User: Which surface of the target, phosphoribosyl-ATP pyrophosphatase from Pseudomonadota, is in play for this 65-residue minibinder?

Target: MAGRASDARAGAELLSALAEVIEQRRQADPEQSYVAKLHARGLDEMLKKLGEESAETIIAGKNDDSDALVSEMADLWFHSLIVLAARGRHPDDVLDELARRFGLSGIAEKAARRASGQRSDKNDK

Starting binder: QVNFPENSIAFQAFRELVSALSKSPNAREILESIRDHVESIPDYTEDARRAKRFMLRTLDEALAQ

Structure prediction before any mutation:
């Protein structure tokens, strides 16, 4: 089972690593970095890109083209991470919220332990 | 023919994003860029063509303001 737990962490660690890359590129020279250019242009430009990738994802899903769907979803996730960084947030914040909503083990369990009277909703992995 | 399900989460989110971007100081340029982009996306199925038409109509309505 260690391999499975490792694999789950690799996914979350990849999102964290992308956030670190995005943060570094945000502060780079806009002439040299797409992320820095988007940041310099402002939030509306970042949201414009999110809108474009959302449309591509919707249409790829309707085209029944799963390779295109994965490609456009990756672009959507990437631009979502850029928006998060612009607001000083991290993908772990989103994973924590999703875990809270769906009772997923680990993240929801940490929040429940901190709340201290609410461990009745104990994870049952 | 406007029979797309109005409770579709993806289409409602797109409409809300367009509405929010319409309040930008650069709204026309932003919305025109998105519209040109959507127009260029390949649509191989009727579902994809309907989705594209909905998004283009949403953008055109926002640009007409």
């Amino acid at each position: 089972m260690a391999g499975r737990a490792s694999d789950a962490r690799a996914g979350a660690e990849l999102l964290s690593a992308l956030a670190e890359v995005i943060e570094q590129r945000r502060q780079a020279d806009p002439e040299q970095s797409y992320v820095a250019k988007l940041h310099a242009r402002g939030l509306d430009e970042m949201l414009k890109k999110l809108g474009e990738e959302s449309a591509e994802t919707i249409i790829a899903g309707k085209n029944d083209d799963s390779d295109a769907l994965v490609s456009e979803m990756a672009d959507l996730w990437f631009h979502s991470l850029i928006v998060l960084a612009a607001r000083g947030r991290h993908p772990d914040d989103v994973l924590d919220e999703l875990a809270r909503r769906f009772g997923l083990s680990g993240i929801a369990e940490k929040a429940a332990r901190r709340a201290s009277g609410q461990r009745s909703d104990k994870n049952d992995k | 023919q406007v029979n797309f399900p109005e409770n579709s989460i993806a289409f409602q989110a797109f409409r809300e994003l367009v509405s929010a971007l319409s309040k930008s100081p650069n709204a026309r340029e932003i919305l025109e860029s998105i519209r040109d982009h959507v127009e260029s996306i390949p649509d191989y199925t009727e579902d994809a063509r309907r989705a594209k038409r909905f998004m283009l109509r949403t953008l055109d309505e926002a640009l007409a303001q």

Expert: A mostly helical stretch from Asp44 to Asn63, where charged side chains surround small and hydrophobic ones such as Gly51, Ala55, Ile58 and Ile59. All structures and binding effects here are computed, not measured.

User: Call the best binder so far the baseline. What is the expected outcome of changing its Ile30 to Leu?

Expert: Probably improved binding, and this mutant becomes the baseline. The starting binder has no reliable placement on the target, whereas Leu30, in the second helix, rests against target Asp44 and Lys48. Leucine branches farther from the backbone, which may fit better here.

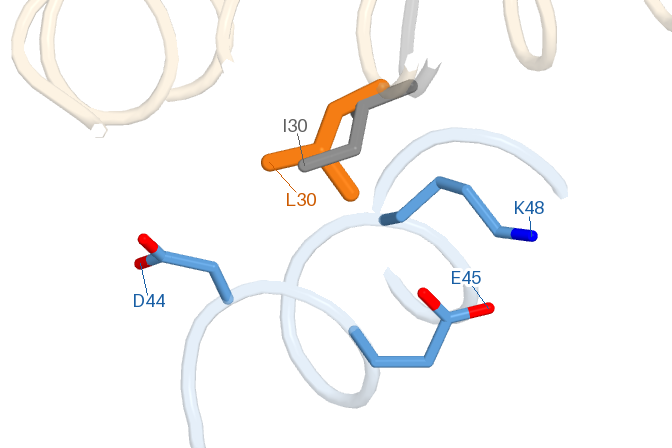
Ile30 to Leu, with the old side chain gray, the new one orange, and target Asp44, Glu45 and Lys48 blue. Each close-up shows one of several predicted models, with close polar atoms joined by dashes; the text goes by what most predictions agree on, which may be fewer bonds.

User: Is Asn7 to His an improvement or a regression?

Expert: A predicted regression. Asn7, in a binder loop, only grazes target Lys62, yet with histidine the binder's placement becomes uncertain. So faint a contact does not explain the loss.

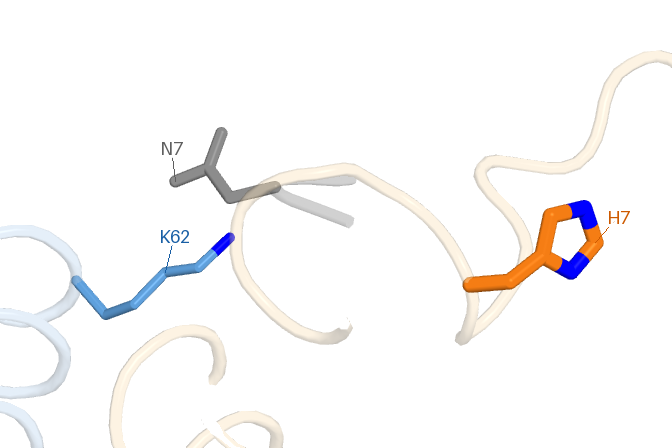
Asn7 to His, overlaid on the earlier design's pose beside target Lys62.

User: Does Thr58 to Val give better affinity than the baseline?

Expert: No, predicted affinity is about equal, so threonine stays. Neither side chain at this third-helix position keeps contact with the target.

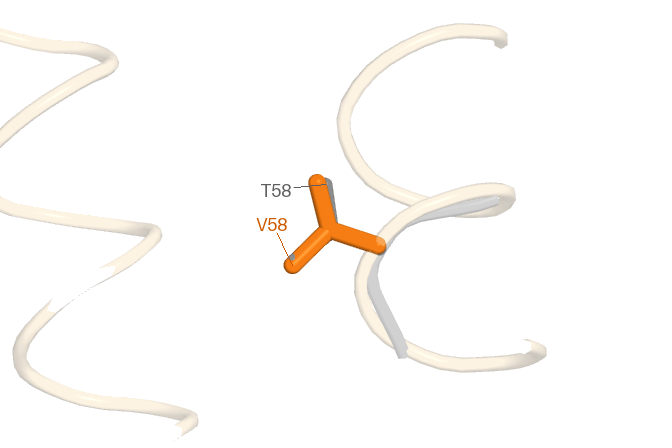
Thr58 to Val, with no target residue close enough to draw.

User: If we introduce Pro42 to Glu, should the binder improve?

Expert: No, expect no meaningful change, and proline remains. Both residues hydrogen-bond to target Asn63 through the loop backbone, which may make the side chain unimportant.

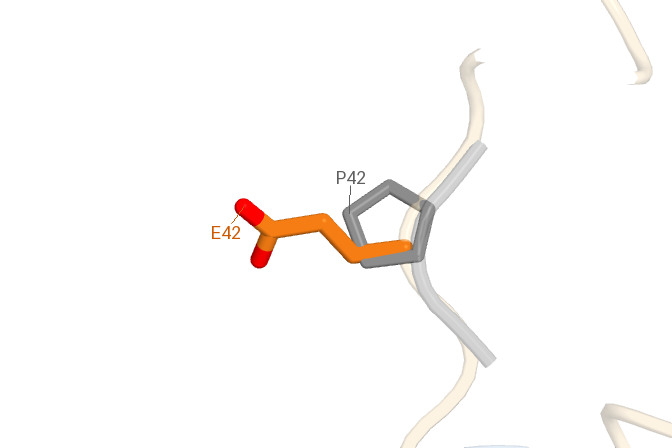
Pro42 to Glu, with no target residue within drawing range.

User: Suppose I claim that Tyr44 to Arg makes a better binder. Do you agree?

Expert: I disagree; it is predicted to be about equal and is not kept. Either loop residue lies against target Asn63 and bonds to it through the backbone. Arginine adds a salt bridge to target Asp65, but such pairs often gain little when they compete with water.

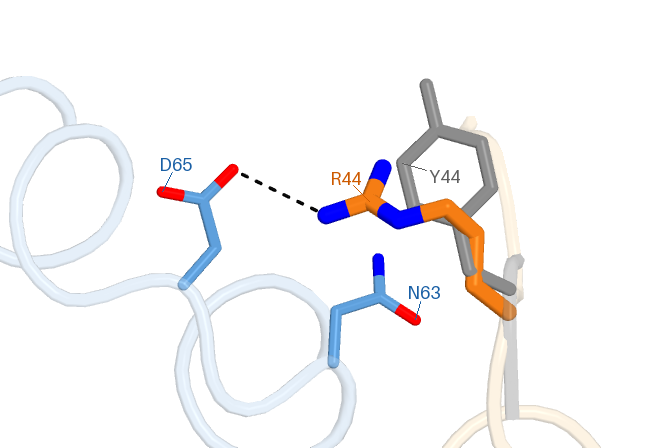
Tyr44 to Arg, with target Asn63 and Asp65.

User: Does Glu39 to Ala strengthen binding?

Expert: No, modelled binding stays about the same, and the baseline stands. This second-helix position has no lasting contact with the target before or after.

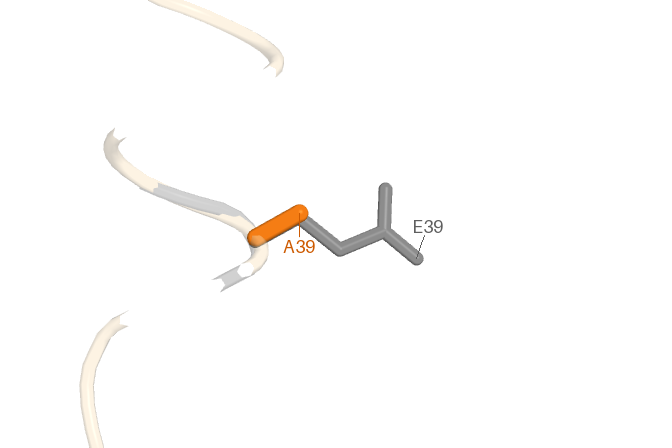
Glu39 to Ala, with no target residue near enough to show.

User: What should we expect from Ile34 to Leu?

Expert: Probably much improved binding, and Leu34 joins Leu30 in the baseline. In the second helix, Ile34 meets only target Lys48, while leucine also reaches Gly51 and Glu52. Glycine has no side chain, so leucine plausibly fills the space above it. The gain comes even though binder Leu21 loses contact with target Asp44 and binder Ser33 loses its hydrogen bond to target Glu52.

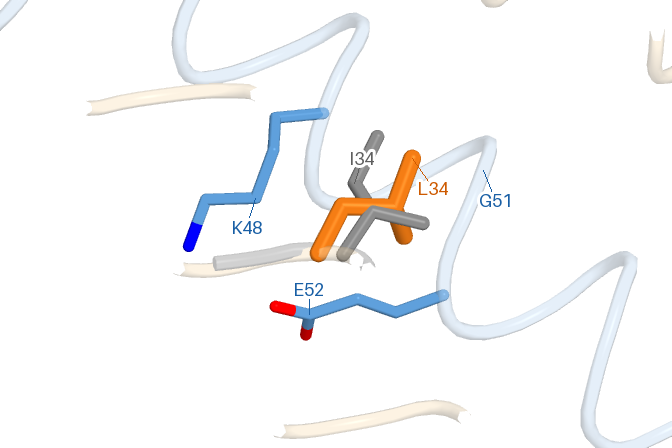
Ile34 to Leu, with target Lys48, Gly51 and Glu52.

User: Is Asp43 to Leu a step forward or back?

Expert: A large step back in predicted binding. The loop aspartate just brushes target Asn63, whereas leucine settles on target Ile59. Meanwhile binder Lys52 loses its contact with Ile59, and binder Leu34 its contact with target Lys48. The new side chain may displace more useful packing.

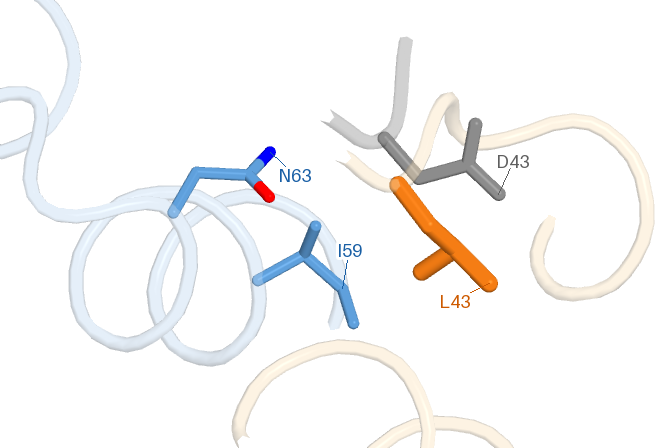
Asp43 to Leu, with target Ile59 and Asn63.

User: Does Leu30 to Val give better affinity?

Expert: No, far poorer computed affinity. In the current baseline Leu30 touches target Asp44, Glu45 and Lys48, but valine reaches only Lys48. Binder Leu21, Ser33 and Leu34 also come away from that lysine, suggesting that the shorter, beta-branched side chain unsettles the whole cluster.

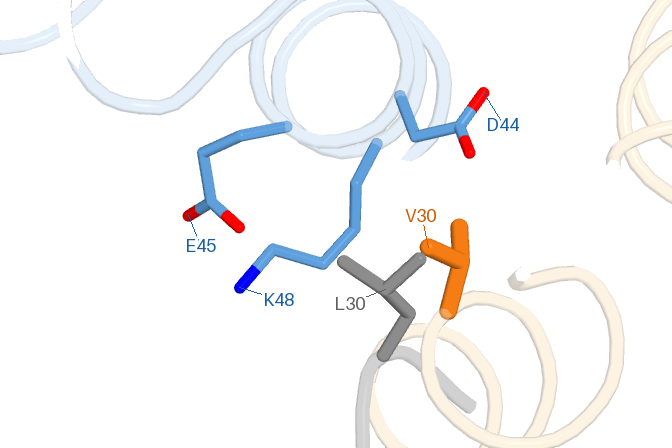
Leu30 to Val, with target Asp44, Glu45 and Lys48.

User: Should we expect an improvement from Val38 to Trp?

Expert: No, expect a steep decline. Val38, in the second helix, makes only light contact with target Ala55, and the mutant has no dependable binding position. There is probably too little room for an indole ring.

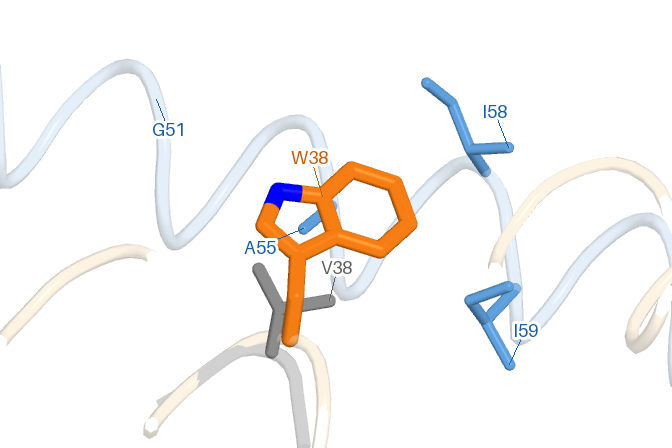
Val38 to Trp, with target Gly51, Ala55, Ile58 and Ile59.

User: Agree or disagree: His37 to Asn makes a better binder?

Expert: Disagree; it is predicted to bind far worse. From the second helix, His37 lies against target Glu52 and Glu56 and hydrogen-bonds to Glu56. Asparagine touches and bonds to Glu52 alone, so it seems too short to span both glutamates.

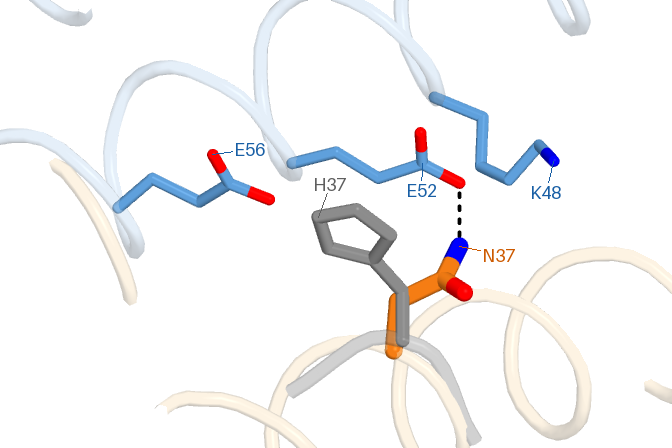
His37 to Asn, with target Lys48, Glu52 and Glu56.

User: Does Tyr44 to Asn tighten binding?

Expert: No, modelled binding gets weaker. The backbone hydrogen bond and packing with target Asn63 both survive, so the contacts offer no explanation. Since arginine is tolerated here, the loop may prefer a larger side chain.

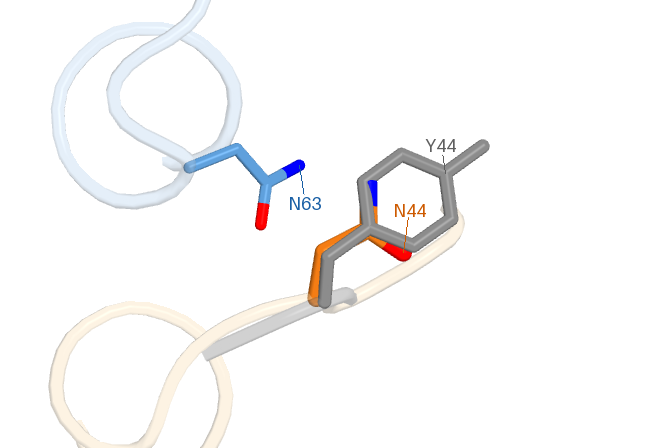
Tyr44 to Asn, with target Asn63.

User: What is the likely outcome of Ala48 to Ile?

Expert: Probably greatly diminished binding. Ala48, in the binder's third helix, sits against target Lys62 and Asn63, and with isoleucine the binder cannot be placed reliably. A spot that suits a methyl group may not admit a branched side chain.

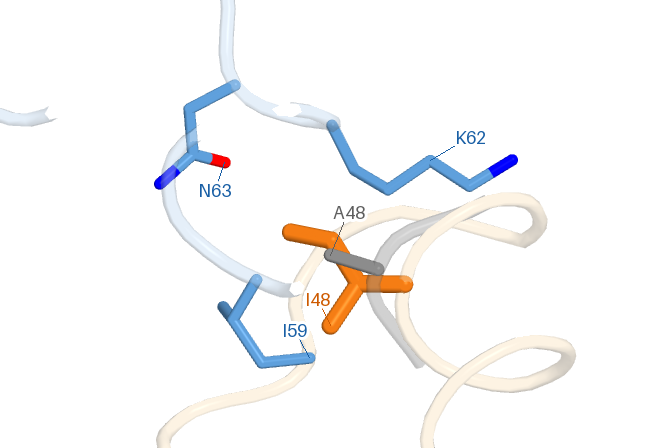
Ala48 to Ile, with target Ile59, Lys62 and Asn63.

User: Is Leu30 to Ile, restoring the starting residue, an improvement or a regression?

Expert: A regression in the predictions. Isoleucine keeps target Asp44 and Lys48 but misses Glu45, and binder Ser33 and Leu34 no longer lean on that lysine. Leucine's shape therefore appears to matter even with Leu34 present.

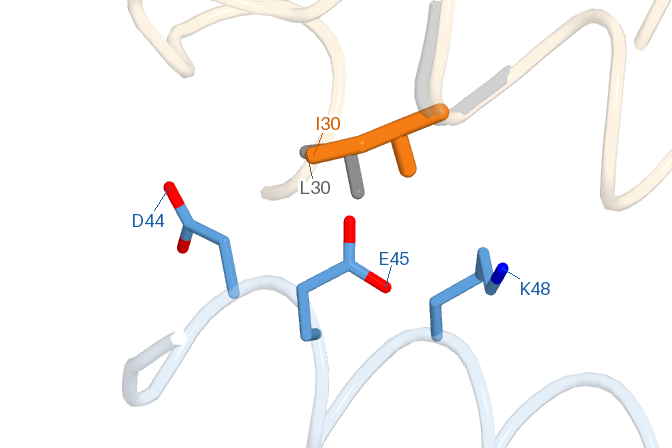
Leu30 to Ile, with target Asp44, Glu45 and Lys48.

User: Does Met55 to Leu give better affinity than the baseline?

Expert: Yes, better predicted affinity, and the substitution enters the baseline. Both side chains reach from the third helix to target Ala55, Ile58 and Ile59, so the contacts alone do not account for the gain. Leucine is less flexible and may give up less freedom on meeting this hydrophobic patch.

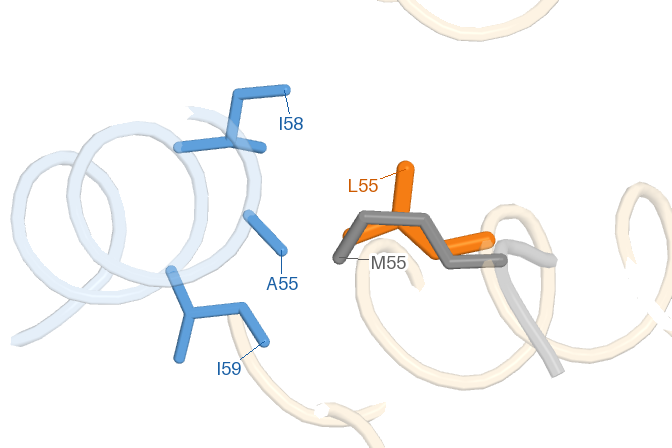
Met55 to Leu, with target Ala55, Ile58 and Ile59.

User: Would Phe11 to Pro be expected to help?

Expert: No, expect a large decline. Phe11, in the first helix, rests on target Ile58, while proline makes no stable contact. Proline also lacks the backbone hydrogen used in helical bonding, so it may distort the helix as well.

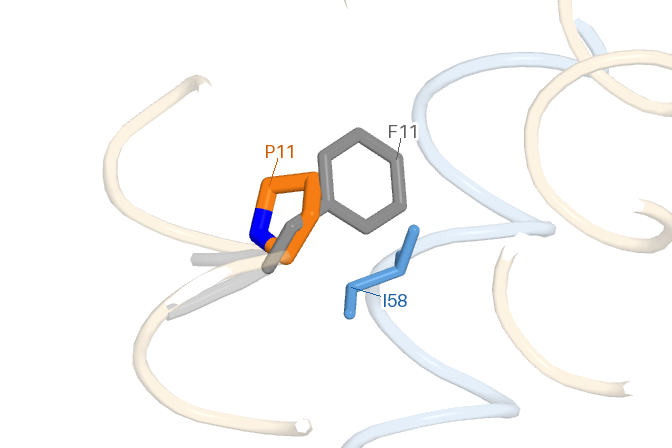
Phe11 to Pro, with target Ile58.

User: Would you agree with a claim that Ala48 to Tyr beats the baseline?

Expert: No; it is expected to bind far worse. Alanine's contacts with target Lys62 and Asn63 give way to an uncertain placement of the binder. As with isoleucine, crowding is the likely cause.

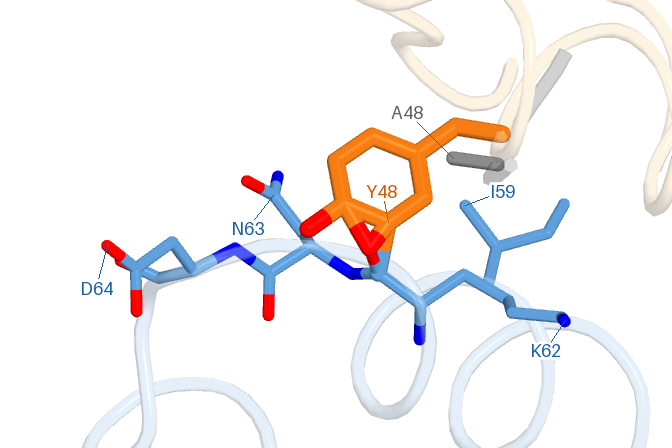
Ala48 to Tyr, with target Ile59, Lys62, Asn63 and Asp64.

User: Which design is best overall?

Expert: The one combining Ile30 to Leu, Ile34 to Leu and Met55 to Leu. It is predicted to bind far better than the start, with a confidently modelled interface.

Final binder: QVNFPENSIAFQAFRELVSALSKSPNARELLESLRDHVESIPDYTEDARRAKRFLLRTLDEALAQ

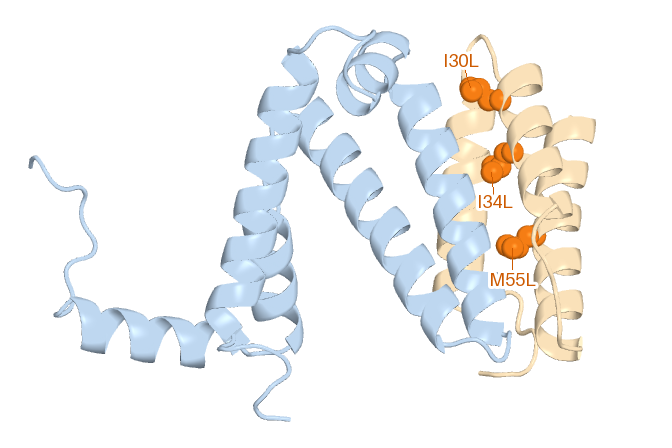
The final complex, with the target pale blue, the binder pale orange and the substituted side chains as orange spheres.

User: What does this target want from a binder?

Expert: The predictions favor leucines along the target helix: binder Leu30 on Asp44 and Lys48, binder Leu34 across Lys48, Gly51 and Glu52, and binder Leu55 on Ala55, Ile58 and Ile59. Charged target residues can thus serve as packing surfaces, probably through their carbon stems. The predictions also favor keeping binder Phe11 on target Ile58, a histidine at binder position 37 spanning target Glu52 and Glu56, and a small alanine at binder position 48 beside target Lys62 and Asn63. The backbone of binder Pro42 and Tyr44 supplies hydrogen bonds to that asparagine.

On the binder, they disfavor beta-branched residues at 30 and 34, bulk at 38 and 48, proline at 11, leucine at 43, and asparagine at 37 or 44. An added contact is not enough by itself: the salt bridge from binder Arg44 brings no predicted gain, and the new packing by binder Leu43 comes with losses elsewhere.